# Interface review: an antibody Fv against a right-handed beta helix protein

The starting design is an antibody Fv modelled against a right-handed beta helix domain-containing protein from unclassified Methylococcaceae. Its heavy chain sits mostly on the target's loops, while its light chain reaches the neighbouring strands. All structures and binding changes here come from a prediction model's assessment of each interface, not from measurement.

Target sequence: MYELTVSGDIEIYGYEIAIDDLKGINVQDSYIGRNLIVESNAVRNINLAYNQVGKNIIVKRNDTIASMWVEGNTAGNRVVCKGNIPVPTNNKANFAPKGVEGQCADLI

Starting design: VH: QVQLVQSGAEVKKPGASVKVSCKASGYTFTHQSIHWVRQAPGQGLEWMGRIEPDEGRAKYAPRLQDRVTMTRDTSTSTVYMELSSLRSEDTAVYYCAREYKRKIDYWGQGTTVTVSS VL: DVVMTQSPLSLPVTLGQPASISCKSSQSLVDFGGVTFLNWFQQRPGQSPRRLIYEASKRSSGVPDRFSGSGSGTDFTLKISRVEAEDVGVYYCMQNLFVPFTFGQGTRLEIK

Predicted starting complex, target first:
């Protein structure tokens, strides 16, 4: 997902790939009017980058064989990362006035 | 100051199990992964796996997956690595190491495990 | 698994002279944002490993500027501009992009 505008929520849940599948989750440079929710996915990589999200960014219990990026996002409320393996990383700070929390707490 | 302190040396017989502890201090334990890496005598480094301490989820190197278990105790900020069905080739120094933003930055002092008949 | 291949495996060096260690990966180590997941570790005799270089070229805090890393997606080099006695040890490259994380075989640096 790249340069999207969505007035409501985006929820990516329960996505699983075969061992030799090279697909990942990419939400980048997008405007999301409410929540961005990425939970319980088993994929190659996850990239949540440079999004403007009206409410929360929620990243829980995802499993990747390569990278997991949560970077450069602005959320209206919170960014919450919990139970992910690997722990998410960044090069650009995330911003959320009510907190960047859990595994992502140092990504500010 | 980040510190990782491991349990002491162990001598085991083939077929036994060993459980090595790694106590972390100086940072928020549940926010960062701990890795385990071993080094057989005169040999290179082998990555064994990692654990995220918040929910205790772990990923293991495929060739050890059937024999290794990683757990944690958040009340004592301690991770554990247990290796079962020990063989002489499991003789090694076992290290825990902290990951911070994908970088392995602090290492424990190492725990020597000797497997001999 | 990503195979990491180092050369040379043994590197005798005269004090004050430069040293160069090669590391090659079986896959590109470049990820989102152009970040390269290649690290160099030093293990002095009897000690735990210490990270010298991360992201192919960035020195860790406290590492002398005589150490430098360079390289592209699969080919990497660690250089020591002037070898000192304290540089004796084994040097490992390591990739941390793909599980399982993998190390090179190690390069033993010795003073001749």
């Amino acid at each position: 997902m790249y340069e999207l505008t969505v007035s409501g929520d985006i929820e990516i849940y329960g996505y699983e790939i075969a061992i030799d599948d090279l697909k990942g989750i990419n939400v980048q440079d997008s405007y999301i009017g409410r929540n961005l929710i990425v939970e319980s996915n088993a994929v190659r990589n996850i990239n949540l980058a440079y999004n403007q999200v009206g409410k929360n960014i929620i990243v829980k219990r995802n499993d990747t064989i390569a990278s997991m990026w949560v970077e450069g996002n602005t959320a209206g409320n919170r960014v919450v990362c919990k139970g992910n393996i690997p722990v998410p990383t960044n090069n650009k700070a995330n911003f959320a006035p009510k907190g960047v929390e859990g595994q992502c707490a140092d990504l500010i | 100051q980040v510190q990782l302190v491991q349990s002491g040396a162990e001598v085991k017989k083939p077929g036994a199990s060993v459980k090595v502890s790694c106590k972390a201090s100086g940072y928020t334990f549940t926010h960062q992964s701990i890795h385990w890496v071993r080094q057989a005598p005169g040999q290179g480094l082998e990555w064994m796996g990692r654990i995220e301490p918040d929910e205790g989820r772990a990923k293991y190197a495929p060739r050890l997956q059937d024999r290794v278990t990683m757990t944690r105790d958040t009340s004592t900020s301690t991770v554990y690595m247990e290796l079962s069905s020990l063989r002489s080739e499991d003789t090694a120094v076992y290290y825990c190491a902290r990951e911070y933003k994908r970088k392995i930055d602090y290492w424990g002092q190492g725990t020597t495990v000797t497997v001999s008949s | 698994d990503v195979v990491m291949t180092q050369s040379p495996l043994s590197l005798p060096v005269t004090l004050g002279q430069p040293a160069s260690i090669s590391c090659k990966s079986s896959q590109s180590l470049v990820d989102f944002g152009g970040v390269t997941f290649l690290n160099w570790f030093q293990q002095r005799p009897g000690q735990s490993p210490r990270r010298l270089i991360y992201e192919a070229s960035k020195r860790s805090s406290g590492v002398p500027d005589r150490f430098s890393g360079s390289g592209s997606g699969t080919d990497f080099t660690l250089k020591i501009s002037r070898v000192e006695a304290e540089d004796v040890g084994v040097y490992y490259c390591m990739q941390n992009l793909f599980v399982p994380f993998t190390f090179g075989q190690g390069t033993r640096l010795e003073i001749k």

Numbering is sequential along each chain. Antibody residues are labelled heavy or light; all others belong to the target.

In CDR-H2, heavy D54 and E55 form salt bridges with target K82 and R61, respectively, and heavy R57 and K59 both pair with target D63. CDR-H1 and CDR-H3 meet the target loop spanning G102 to L107. CDR-L1 gathers around target W69, and light V99 makes a backbone-to-backbone hydrogen bond with target I65.

## CDR-H2 and the light chain loops

Heavy A58T/light D31Q changes an alanine that grazes target I85 and an aspartate that hydrogen bonds to target S67 and W69. The variant ranks far worse than the start, and the model cannot place it reliably. Losing the aspartate's bonds may be responsible, but the two mutations are not tested separately.

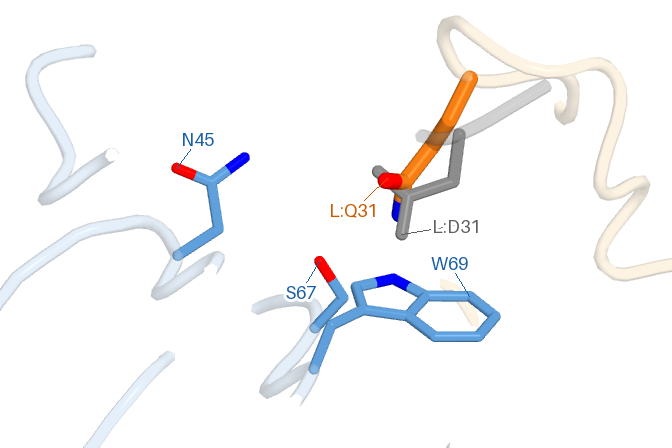
Light D31Q is overlaid on the earlier pose near target N45, S67 and W69, with the old side chain gray, the new one orange and target residues blue. In every panel, a dashed line is a polar contact in that particular model; the discussion ignores those that don't recur across predictions.

Heavy E55D shortens the glutamate that pairs with target R61 and rests against K82 and G83. Predicted binding is far weaker, with no dependable pose. Since the charge is unchanged, the salt bridge probably needs glutamate's extra reach.

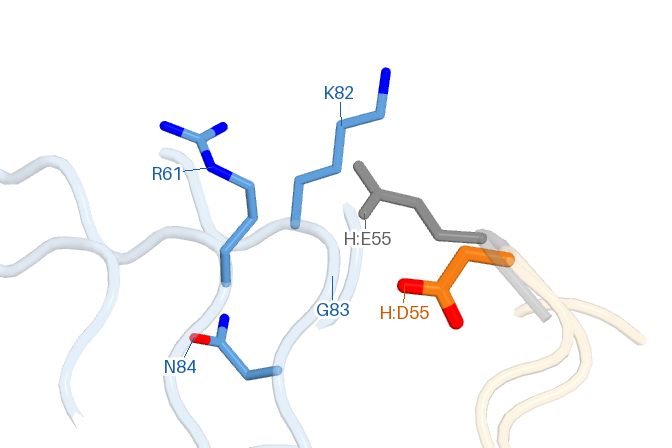
Heavy E55D is shown with target R61, K82 and G83.

Light G33K adds a side chain where glycine has no consistent target contact. This variant ranks better and becomes the parent sequence. The lysine forms a salt bridge with target E71, hydrogen bonds to N47 and lies against W69. It seems to suit the site because its hydrocarbon stem can cover the tryptophan while its amine reaches polar partners.

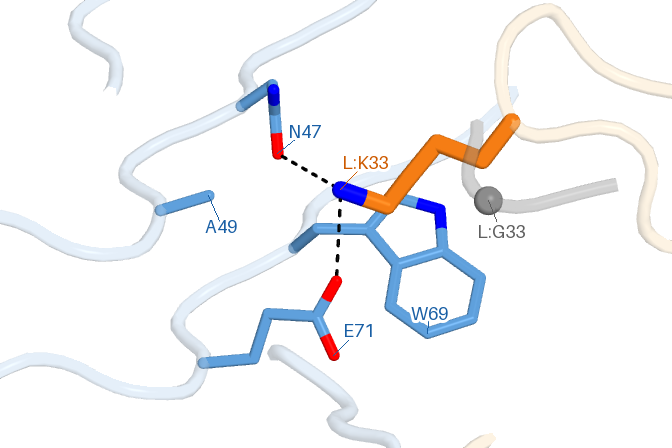
Light G33K is shown with target N47, W69 and E71.

Heavy E52R/light L97I replaces a glutamate lying against target G83 and I85 and a leucine touching target A66. The pair is a far poorer predicted binder and yields no trustworthy pose. A bulky cation near target R61 and K82 could be repelled, though the isoleucine may also contribute.

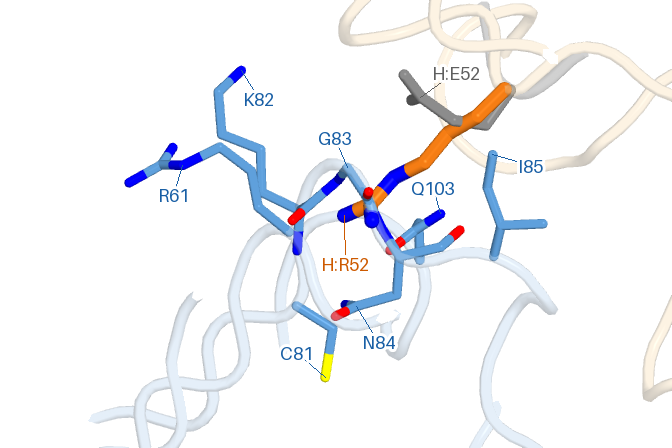
Heavy E52R is overlaid on the earlier pose near target R61, K82, G83 and I85.

Light F37Y adds a hydroxyl to a ring resting on target W69. The mutation is predicted to be neutral and is not kept. The tyrosine only brushes target S67 and W69, suggesting that close packing here matters little.

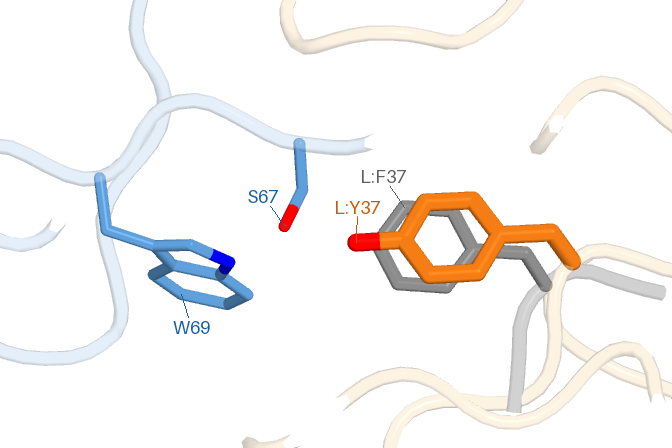
Light F37Y is shown with target S67 and W69.

Light L97Y puts an aromatic ring in place of the leucine beside target A66. The ranking hardly moves, so leucine stays. Tyrosine keeps that contact and adds a hydrogen bond to target R44, which may merely replace bonds to water.

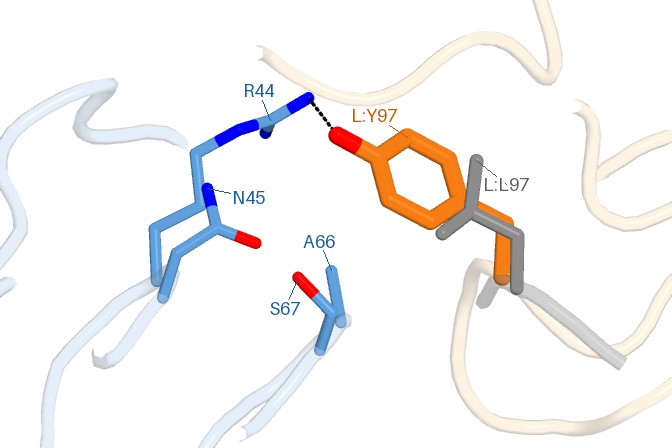
Light L97Y is shown with target R44 and A66.

## The heavy chain along the target loops

Heavy S33K lengthens a serine that just reaches target V87. The mutation is predicted to be strongly deleterious, and no reliable pose emerges. A long, charged side chain may fit poorly against the nonpolar target stretch from I85 to V87.

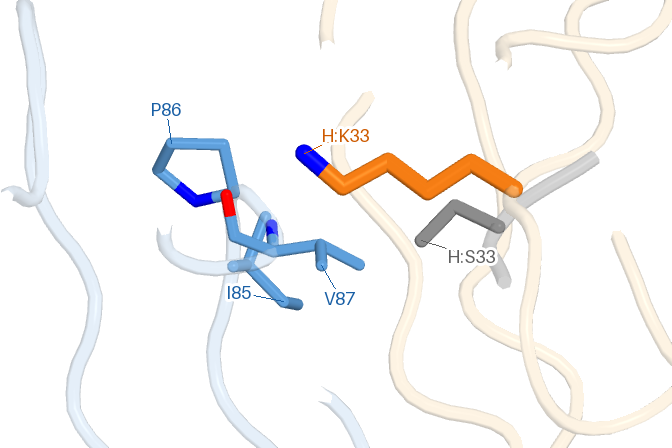
Heavy S33K is shown with target I85, P86 and V87.

Heavy R57Y replaces an arginine that pairs with target D63, touches R61 and hydrogen bonds to the G83 backbone. It ranks worse than the parent sequence. Tyrosine hydrogen bonds to target D63 and contacts I85, but this apparently cannot make up for the salt bridge and backbone bond.

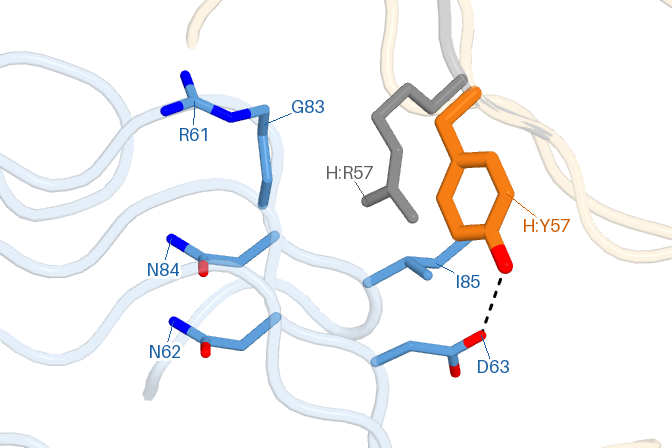
Heavy R57Y is shown with target R61, D63, G83 and I85.

Heavy K101N alters a lysine that bonds to the backbone of target D106 and lies against D106 and L107. Predicted binding is essentially unchanged, and lysine is retained. Asparagine hydrogen bonds to target T89 and N90 instead, and neighbouring contacts rearrange in what looks like an even trade.

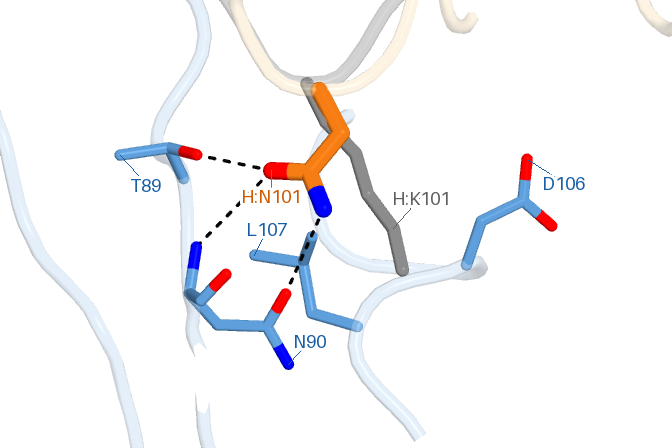
Heavy K101N is shown with target T89, N90, D106 and L107.

Heavy R57P/light V35I removes the arginine paired with target D63 and enlarges a valine touching target W69. The variant is predicted to bind more weakly. Isoleucine still meets the tryptophan, but proline only grazes target I85, and heavy H31 loses its hold on target G102. Arginine loss is a plausible cause, as with heavy R57Y, although this pair does not isolate it.

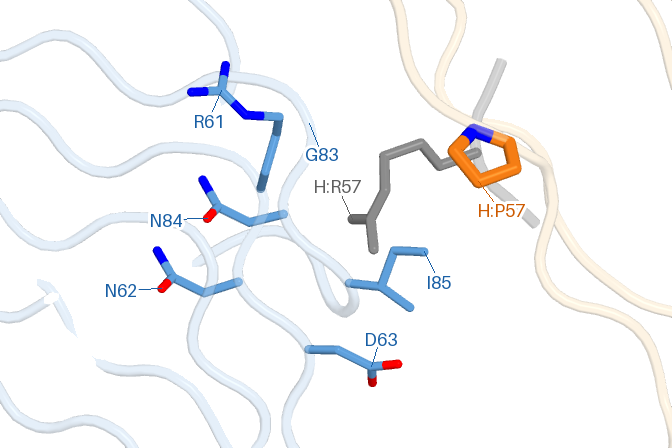
Heavy R57P is shown with target R61, D63, G83 and I85.

Heavy S33D places an acid at the serine that skims target V87. It ranks about level with the parent sequence and is not carried forward. Aspartate contacts that valine and hydrogen bonds to its backbone. The position appears to tolerate short polar residues, though lysine's penalty could reflect either length or charge.

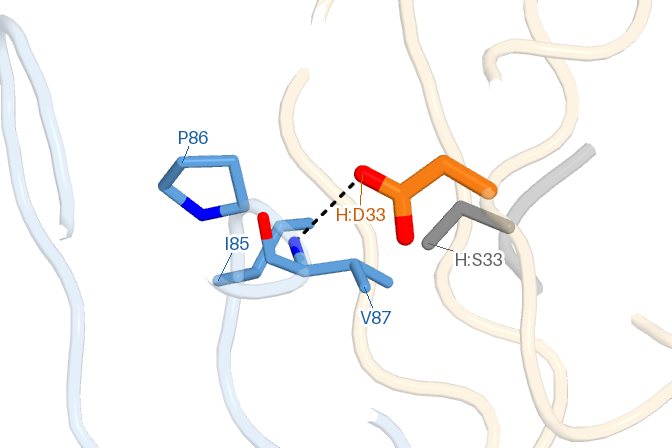
Heavy S33D is shown with target I85, P86 and V87.

## CDR-H3 and the surface around target W69

Light D31R/F32H changes the aspartate bonded to target S67 and W69 and the phenylalanine covering target N45, N47 and W69. Predicted binding falls sharply, leaving no reliable pose. Both variants that replace light D31 fare badly, which hints that it matters, but each carries a second mutation.

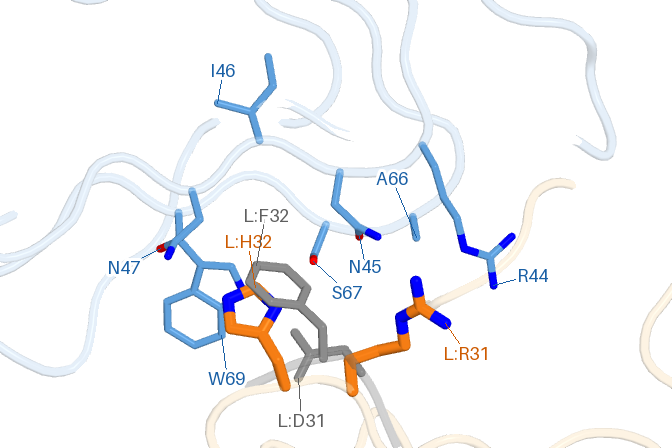
Light D31R/F32H is overlaid on the earlier pose near target N45, N47, S67 and W69.

Heavy Y100K/light F37Y replaces a tyrosine hydrogen bonded to target D106 and the phenylalanine on target W69. The combination is predicted to bind more tightly, and both mutations enter the parent sequence. Lysine forms a salt bridge with target D106, which also gains a bond from heavy Q32 while losing contact with heavy K101. Light Y37 only skims target S67 and W69. Because light F37Y alone is neutral, the new charge pair is the likelier source of the gain.

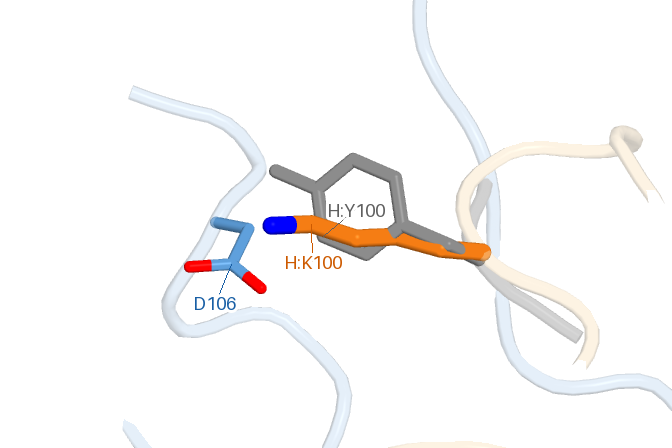
Heavy Y100K is shown with target D106.

Heavy R102Y exchanges an arginine that touches target W69 and hydrogen bonds to T89, N91 and the N90 backbone. The result is a poorer predicted binder. Tyrosine lies against target S67, P86 and T89 and bonds to the M68 backbone. Its single hydroxyl probably cannot replace arginine's several hydrogen bond donors.

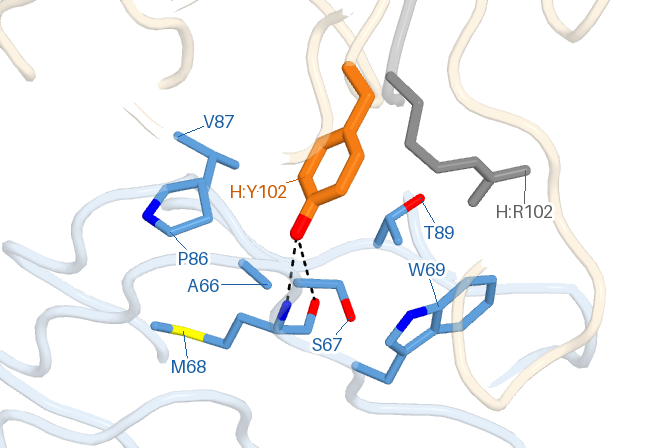
Heavy R102Y is shown with target S67, M68, P86 and T89.

Light F98V trims a phenylalanine resting on target A66. The mutation is predicted to be beneficial and joins the parent sequence. Light V98 and V99 now both pack against target I65, and heavy R50 gains a hydrogen bond to the target T64 backbone. The smaller side chain may let CDR-L3 settle closer to this loop.

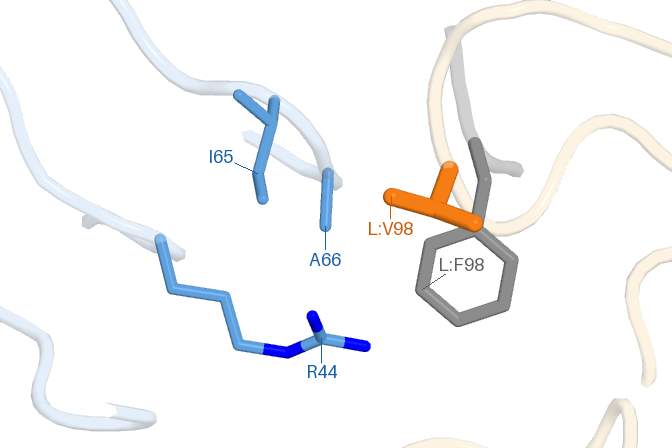
Light F98V is shown with target R44, I65 and A66.

Light Y37A removes the ring that brushes target S67 and W69. The variant ranks about the same, and tyrosine stays. Alanine makes no persistent target contact, supporting the view that this position contributes little.

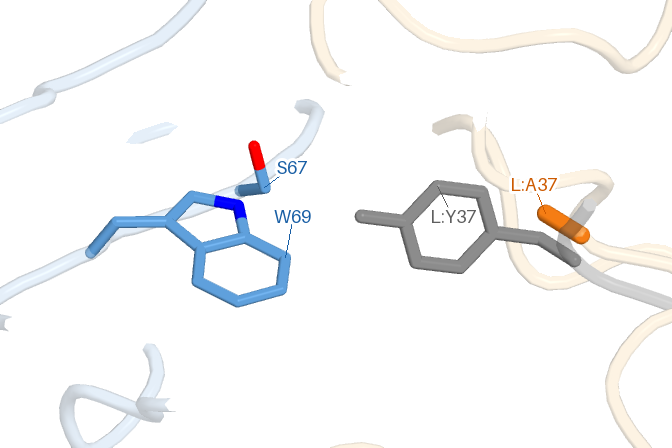
Light Y37A is shown with target S67 and W69.

## The whole interface

The best design carries heavy Y100K and light G33K/F37Y/F98V. It ranks far better than the start, and its interface is predicted with confidence.

Final design: VH: QVQLVQSGAEVKKPGASVKVSCKASGYTFTHQSIHWVRQAPGQGLEWMGRIEPDEGRAKYAPRLQDRVTMTRDTSTSTVYMELSSLRSEDTAVYYCAREKKRKIDYWGQGTTVTVSS VL: DVVMTQSPLSLPVTLGQPASISCKSSQSLVDFKGVTYLNWFQQRPGQSPRRLIYEASKRSSGVPDRFSGSGSGTDFTLKISRVEAEDVGVYYCMQNLVVPFTFGQGTRLEIK

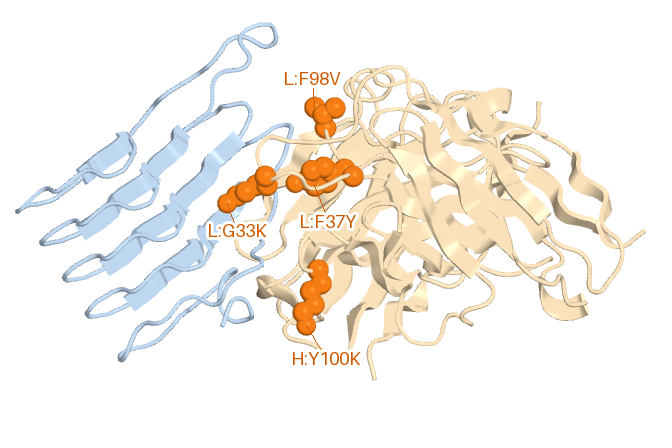
The final complex is shown with the target pale blue, the binder pale orange and the side chains that differ from the start as orange spheres.

The predictions favor long charged side chains that reach complementary partners: light K33 to target E71, heavy K100 to target D106, heavy E55 to target R61 and heavy R57 to target D63. They also prefer arginine to tyrosine at heavy 102, and compact nonpolar packing from light V98 against target I65. Heavy E52 and light D31 and F32 look worth preserving, although that evidence comes only from paired mutations. Light 37, light 97 and heavy 101 tolerate the substitutions tried.

The predictions argue against shortening heavy E55, placing lysine at heavy 33 or giving up the arginines at heavy 57 and 102. An added hydrogen bond alone often leaves predicted binding unchanged; the gains accompany new salt bridges and rearranged packing.